# Varying a minibinder against an Xre/MbcA/ParS-like antitoxin

The target is the antitoxin Xre/MbcA/ParS-like toxin-binding domain-containing protein.

Target sequence: MKTNITQSNVESKVVLAKSLLNTADQLGLKEAQLASESGVHCDTISSFKANPELDPATKQGELAILLIDIYRAVYVLSGGDSEWIHYFMNSYNEATKGVPIEQIQTISGLTTVLHFVDSVRAKM

Starting binder: NPYLALNMTAPQRLAKVQRFARKQGLAPSLENEEPDPDELTPAEIRQARREFREYGPIPGLKQ

In silico complex, binder last:
Amino acid sequence: MKTNITQSNVESKVVLAKSLLNTADQLGLKEAQLASESGVHCDTISSFKANPELDPATKQGELAILLIDIYRAVYVLSGGDSEWIHYFMNSYNEATKGVPIEQIQTISGLTTVLHFVDSVRAKM
Amino acid sequence: NPYLALNMTAPQRLAKVQRFARKQGLAPSLENEEPDPDELTPAEIRQARREFREYGPIPGLKQ
């Protein structure tokens, strides 16, 4: 029953990579910031864009999933309002004690912001 | 293990991210895909905006 698992895994790796690139674009992260966040080397960003694949079982993939999920959660909470998303990411947040767009550039800040948006959704 | 809570939600988180990717047009749509359970009604959006006021600057309109 594993005859198509390799093909399915390649397709999901492509989708994850495209999702990360879209997330970076929508949140306003530059390539250097994306490389720092994802662990993808800066000299491979051009390669990555040309042939996007990202394995969700790697450290890079796990960090990418967290970043994408922050964007997804904020998208859901805002009803898809891009101005609200921009405002949230770029405004000081007392619960996270920082500015989310800056905080997501470290692992500890990333998990802090994710926890906050998850907790807001869970209370609803 | 400091990742236990994250590990327990990792498959669910990946599935949510994949569903979101399809809604964003980054992957082919699936037939009869169920709505995202995290989608909010207008009333829930208003509540979320109130919750943000408790934690910091008001992120949007009160309406």

All structures and binding outcomes here are computed predictions, not measurements.

## Round 1

Q: Leu14, in the binder's second helix, rests against the target's Pro56 and Ile65. How is predicted binding affected by mutating Leu14 to Phe?

A: It isn't, really. The ring adds the target's Ser12 and Leu16, while binder Val17 loses target Asp69. The starting design remains the reference, the best so far, on which each round builds.

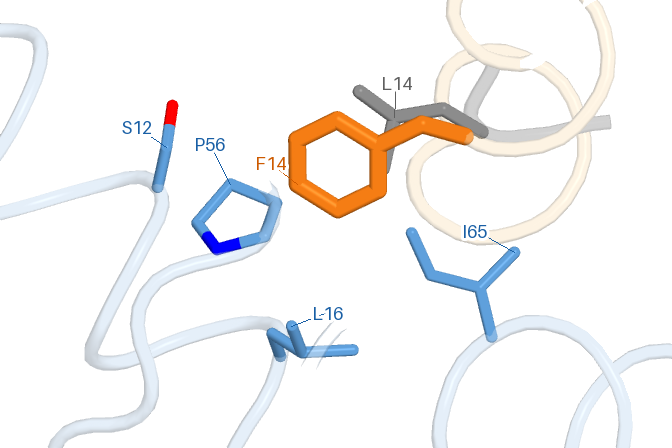
Leu14 to Phe, with the old side chain gray, the new one orange, and target Ser12, Leu16, Pro56 and Ile65 blue. Dashes in these pictures mark polar contacts in a single prediction; the text counts only contacts that most of the models share.

## Round 2

Q: The binder's loop residue Leu26 lies against target Ser19 and Asn22. Could Leu26 to His cost some grip?

A: Yes, the predicted grip loosens, and Leu26 stays. The variant cannot be placed reliably, so its contacts offer no explanation.

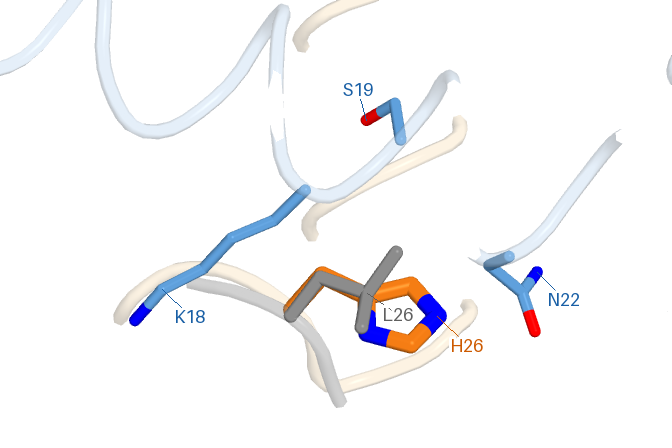
Leu26 to His, beside target Lys18, Ser19 and Asn22.

## Round 3

Q: Glu51, in the binder's third helix, only grazes target Val120 and Lys123. Does Glu51 to Met make a better binder than the reference?

A: Yes, it is predicted to be better and becomes the reference. Met51 settles against target Val120, Lys123 and Met124. A flexible hydrophobic chain probably suits this largely nonpolar patch better than a carboxylate.

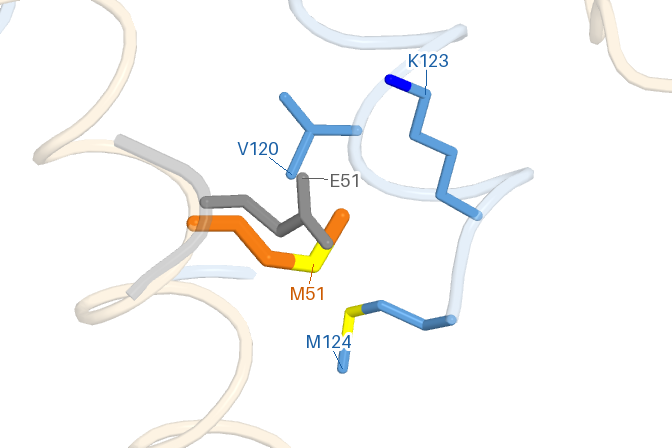
Glu51 to Met, with target Val120, Lys123 and Met124.

## Round 4

Q: Gly56, ending the binder's third helix, brushes target Tyr92 and Glu94. Is Gly56 to Ser tolerated without loss of affinity?

A: Yes, predicted affinity even improves, and Ser56 joins the reference. It only skims target Ser91, Tyr92 and Asn93, while binder Ala5 gains target His115. These contacts do not clearly explain the gain.

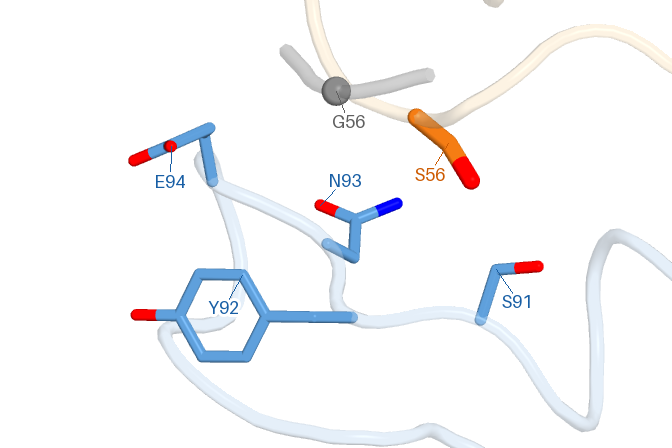
Gly56 to Ser, near target Ser91, Tyr92, Asn93 and Glu94.

## Round 5

Q: Binder Leu14 still meets target Pro56 and Ile65. How does Leu14 to Tyr affect binding?

A: Hardly at all in the prediction, so the reference stands. Tyrosine keeps both partners, suggesting that leucine already supplies the packing that matters here.

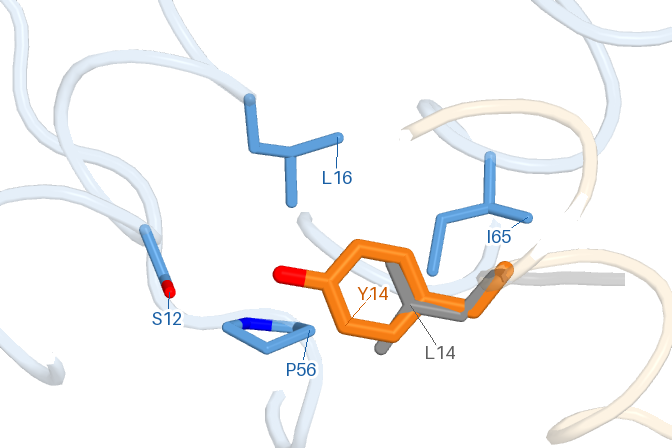
Leu14 to Tyr, with target Ser12, Leu16, Pro56 and Ile65.

## Round 6

Q: Ile45, in the binder's third helix, sits against target Ser78 and Gly79. Could Ile45 to Phe weaken the hold?

A: Yes, the modelled hold weakens, and Ile45 stays. The ring adds target Leu77, but binder Arg49 loses its hydrogen bond to the target's Ser78 backbone. The extra bulk may disturb its neighbours.

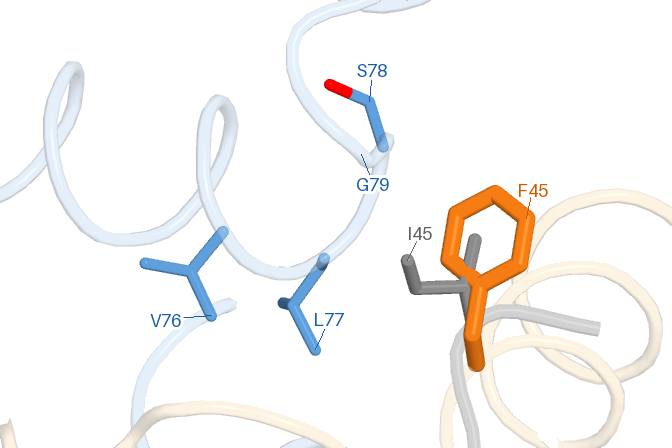
Ile45 to Phe, beside target Val76, Leu77, Ser78 and Gly79.

## Round 7

Q: Lys16, in the binder's second helix, lies against the like-charged target Arg72. In its third helix, Tyr55 touches target Ala95 and Phe116 and shares a backbone hydrogen bond with target Glu94, while binder Ser56 skims that loop. Do Lys16 to Arg, Tyr55 to Glu and Ser56 to Gly together make a better binder?

A: No, a poorer one is predicted, and the reference stands. Arg16 forms a salt bridge with target Asp69, but Glu55 and Gly56 make no lasting contact. Losing the aromatic packing may hurt, though no mutation is isolated.

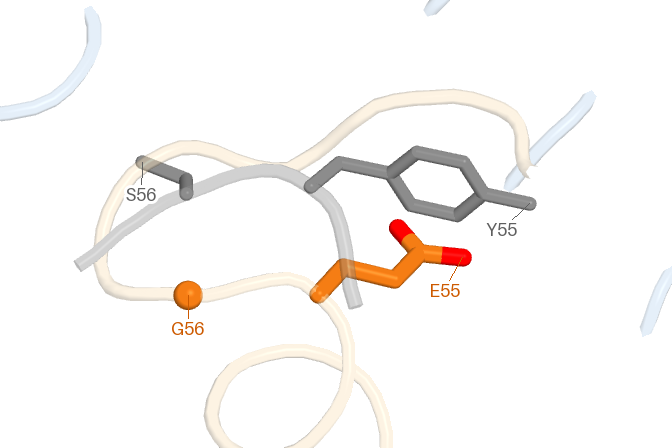
Tyr55 to Glu and Ser56 to Gly, with the old binder overlaid on the new pose and no target residue near enough to draw.

## Round 8

Q: Glu44, in the binder's third helix, touches target Met124. Is Glu44 to Phe tolerated without loss of affinity?

A: No, predicted affinity falls sharply, and Glu44 stays. The ring reaches target Val76, Arg121 and Met124, but binder Leu40 loses target Leu77 and Met124. Phenylalanine may be crowding a useful neighbour.

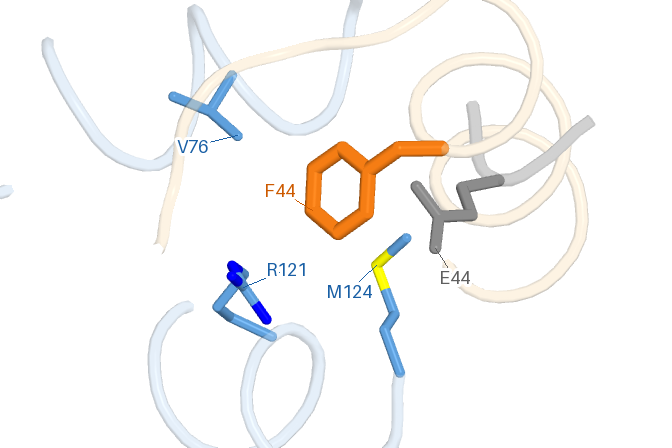
Glu44 to Phe, with target Val76, Arg121 and Met124.

## Round 9

Q: Val17, in the binder's second helix, contacts target Ile68 and Asp69. In the binder's loops, Leu26 meets target Ser19 and Asn22, and Pro57 meets target Ser91. How is binding affected by Val17 to Tyr, Leu26 to Glu and Pro57 to Gln?

A: Negatively, in the prediction, so none is kept. Tyr17 hydrogen-bonds to the target's Ser12 backbone and touches its Val15, Leu16 and Ile65. Glu26 retains only target Asn22, and Gln57 meets target Glu94. Binder Arg13 loses its salt bridge to target Asp118, a plausible cost that cannot be assigned to one mutation.

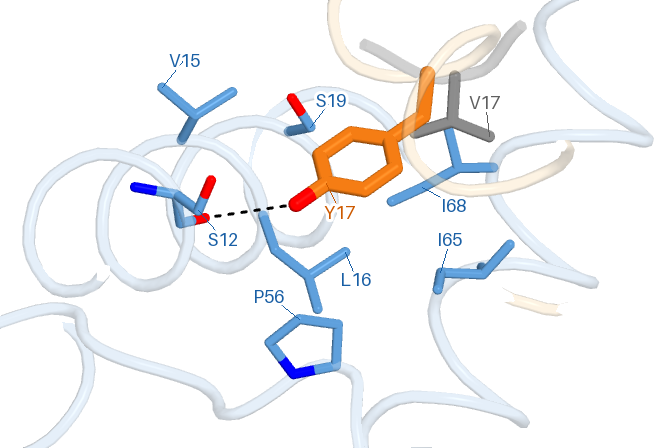
Val17 to Tyr, among target residues including Ser12, Val15, Leu16 and Ile65.

## Round 10

Q: Arg49, in the binder's third helix, pairs with the target's Asp81, hydrogen-bonds to its Ser78 backbone and leans on its Trp84. Could Arg49 to Val cost some grip?

A: Yes, the computed grip loosens, and Arg49 stays. Valine keeps only target Trp84, so the missing polar interactions probably account for the loss.

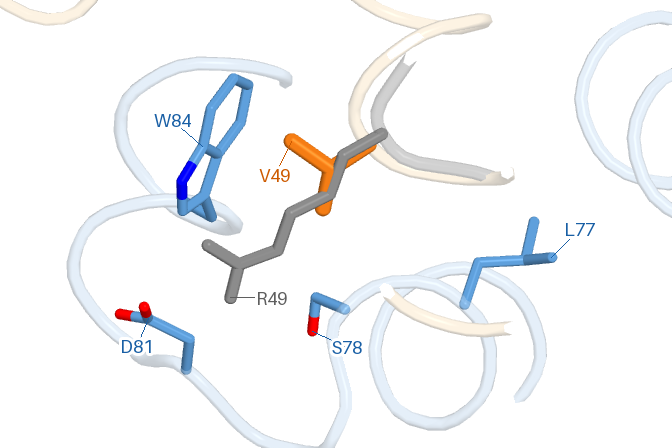
Arg49 to Val, with target Leu77, Ser78, Asp81 and Trp84.

## Round 11

Q: Ala5, in the binder's first helix, touches target His115. Is the Ala5 to Gly version better than the reference?

A: No, they are predicted to be on par, and Ala5 stays. Glycine merely brushes target Asp118, suggesting that the methyl group's contact contributes little.

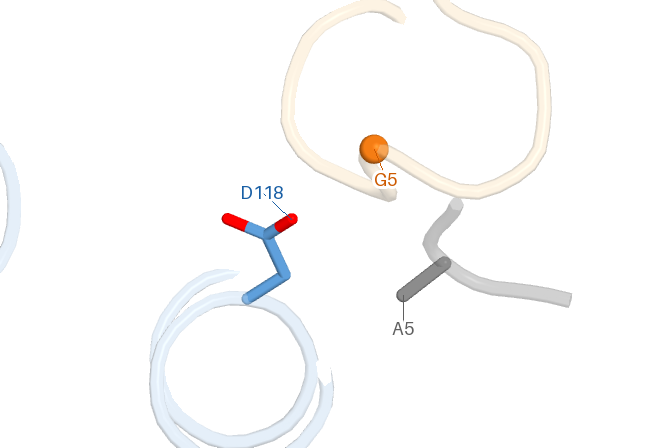
Ala5 to Gly near target Asp118, with the old binder overlaid on the new pose.

## Round 12

Q: Arg13, in the binder's second helix, forms salt bridges with target Asp69 and Asp118 and lies against target Ile65 and Leu114. Is Arg13 to Asn tolerated?

A: No, much of the predicted affinity is lost, and Arg13 stays. Asparagine just grazes target Ile65. Short and neutral, it presumably cannot replace a long cation spanning two acids.

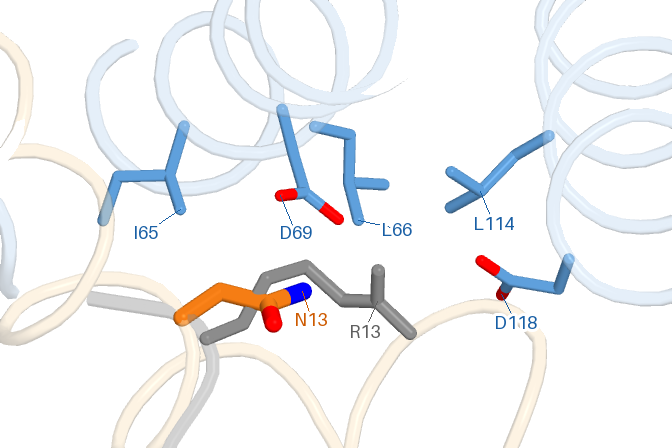
Arg13 to Asn, with target Ile65, Leu66, Asp69, Leu114 and Asp118.

## Round 13

Q: Binder Val17 meets target Ile68 and Asp69, binder Tyr55 meets target Glu94, Ala95 and Phe116, and binder Ser56 skims the target's loop around Tyr92. How is binding affected by Val17 to Tyr, Tyr55 to Asn and Ser56 to Asn?

A: Very negatively, by prediction, and none is kept. With no dependable pose, the cause stays open, although both Tyr17 and the removal of Tyr55 appear in earlier losses.

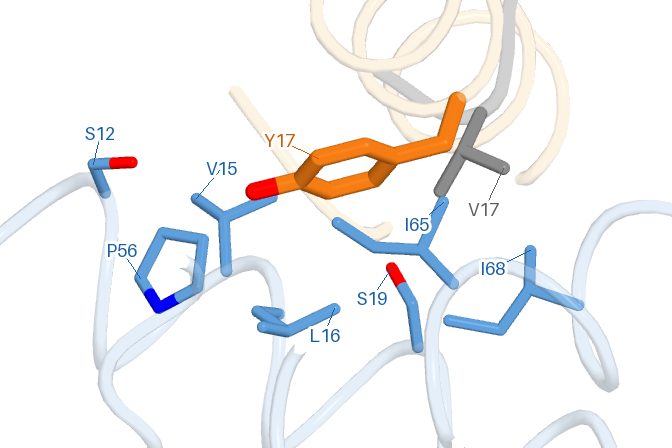
Val17 to Tyr, with target residues including Val15, Leu16, Ile65 and Ile68.

## Round 14

Q: Leu6, in the binder's first helix, rests on target Leu114 and His115. Could Leu6 to Met loosen the grip?

A: No, the predicted grip stays about as before, and the reference is unchanged. Methionine finds no consistent partner, so this packing seems dispensable.

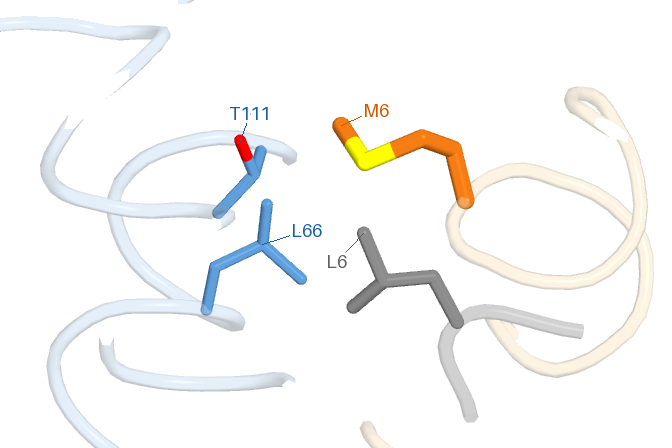
Leu6 to Met near target Leu66 and Thr111, with the old binder overlaid on the new pose.

## Round 15

Q: Binder Ile45 sits against target Ser78 and Gly79. Does Ile45 to Val make a better binder?

A: No, the two are modelled as on par, and Ile45 stays. Valine keeps both contacts. Compared with phenylalanine, compact branched side chains appear to suit this spot.

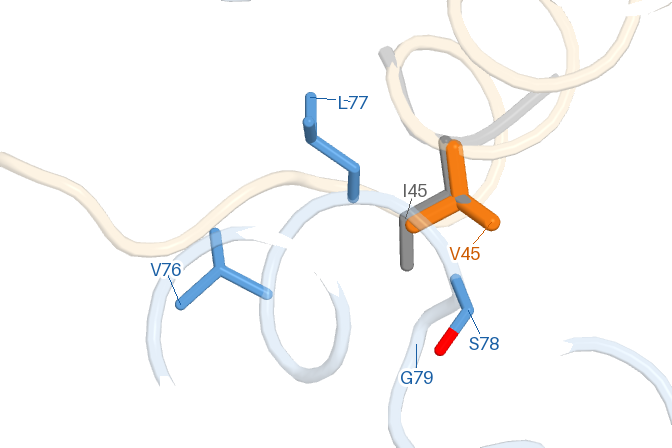
Ile45 to Val, beside target Val76, Leu77, Ser78 and Gly79.

## Round 16

Q: The binder's loop residue Pro59 touches target Tyr87. Is Pro59 to Tyr tolerated without loss of affinity?

A: Yes, with predicted affinity essentially unchanged, so the reference stands. Tyrosine lies against the target's Trp84, Tyr87 and Phe88 and hydrogen-bonds with its Trp84, Phe88 and Asn93. The contacts do not explain why this brings no gain.

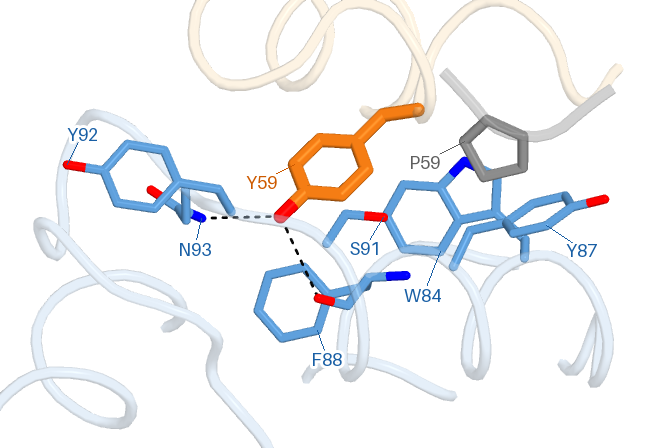
Pro59 to Tyr near target Trp84, Tyr87, Phe88 and Asn93, with the old binder overlaid on the new pose.

## Round 17

Q: Binder Lys16 lies against target Arg72, binder Ser56 skims target Ser91 through Asn93, and binder Pro57 touches target Ser91. Could Lys16 to Arg, Ser56 to Gly and Pro57 to Gly cost some grip?

A: No, the predicted grip tightens greatly, making this the reference. Arg16, still beside target Arg72, forms salt bridges with target Asp69 and Asp118. Gly56 takes over from binder Tyr55 the backbone hydrogen bond to target Glu94, and Gly57 brushes target Tyr92 and Glu94. Better charge pairing and a freer backbone may both help, but no mutation earns sole credit. Two of them also appear in the losing round 7, so their company evidently matters.

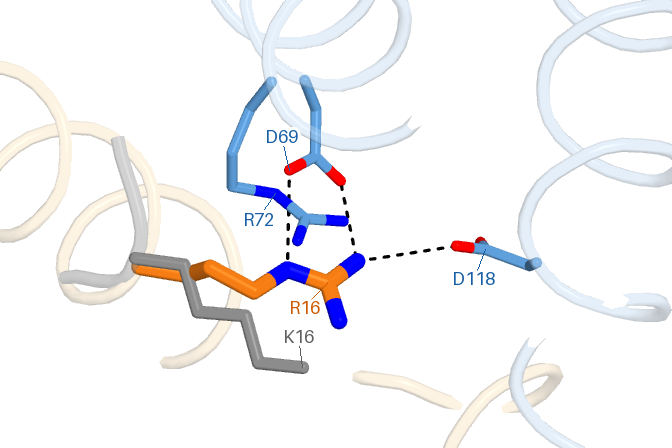
Lys16 to Arg, with target Asp69, Arg72 and Asp118.

## What the target wants

The best design overall comes from round 17. Relative to the start, it carries Lys16 to Arg, Glu51 to Met and Pro57 to Gly, and is predicted to bind far better.

Final binder: NPYLALNMTAPQRLARVQRFARKQGLAPSLENEEPDPDELTPAEIRQARRMFREYGGIPGLKQ

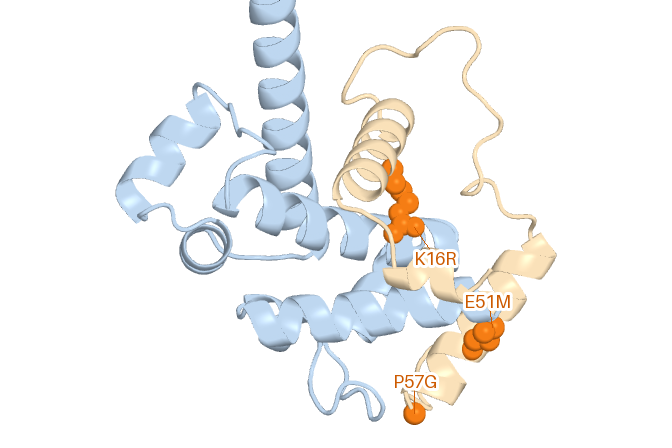
The final complex, with the target pale blue, the binder pale orange and side chains that differ from the start as orange spheres.

The predictions favor long, positive side chains facing the target's acids: binder Arg13, and possibly Arg16, at target Asp69 and Asp118, and binder Arg49 at target Asp81.

They also favor hydrophobic residues of suitable size: methionine at binder position 51, leucine at 26, and isoleucine or valine at 45. Binder Phe20 lies against target Tyr71 and Tyr75, and binder Phe52 fills a hydrophobic patch around target Trp84 and Phe116, though neither is varied. Support for binder Val17, Tyr55 and the glycine pair at 56 and 57 comes only from combined mutations.

The predictions argue against removing Arg13 or Arg49, placing polar residues at 26, or putting phenylalanine at 44 or 45. The substitutions tried at binder positions 5, 6, 14 and 59 change little, even when they add contacts.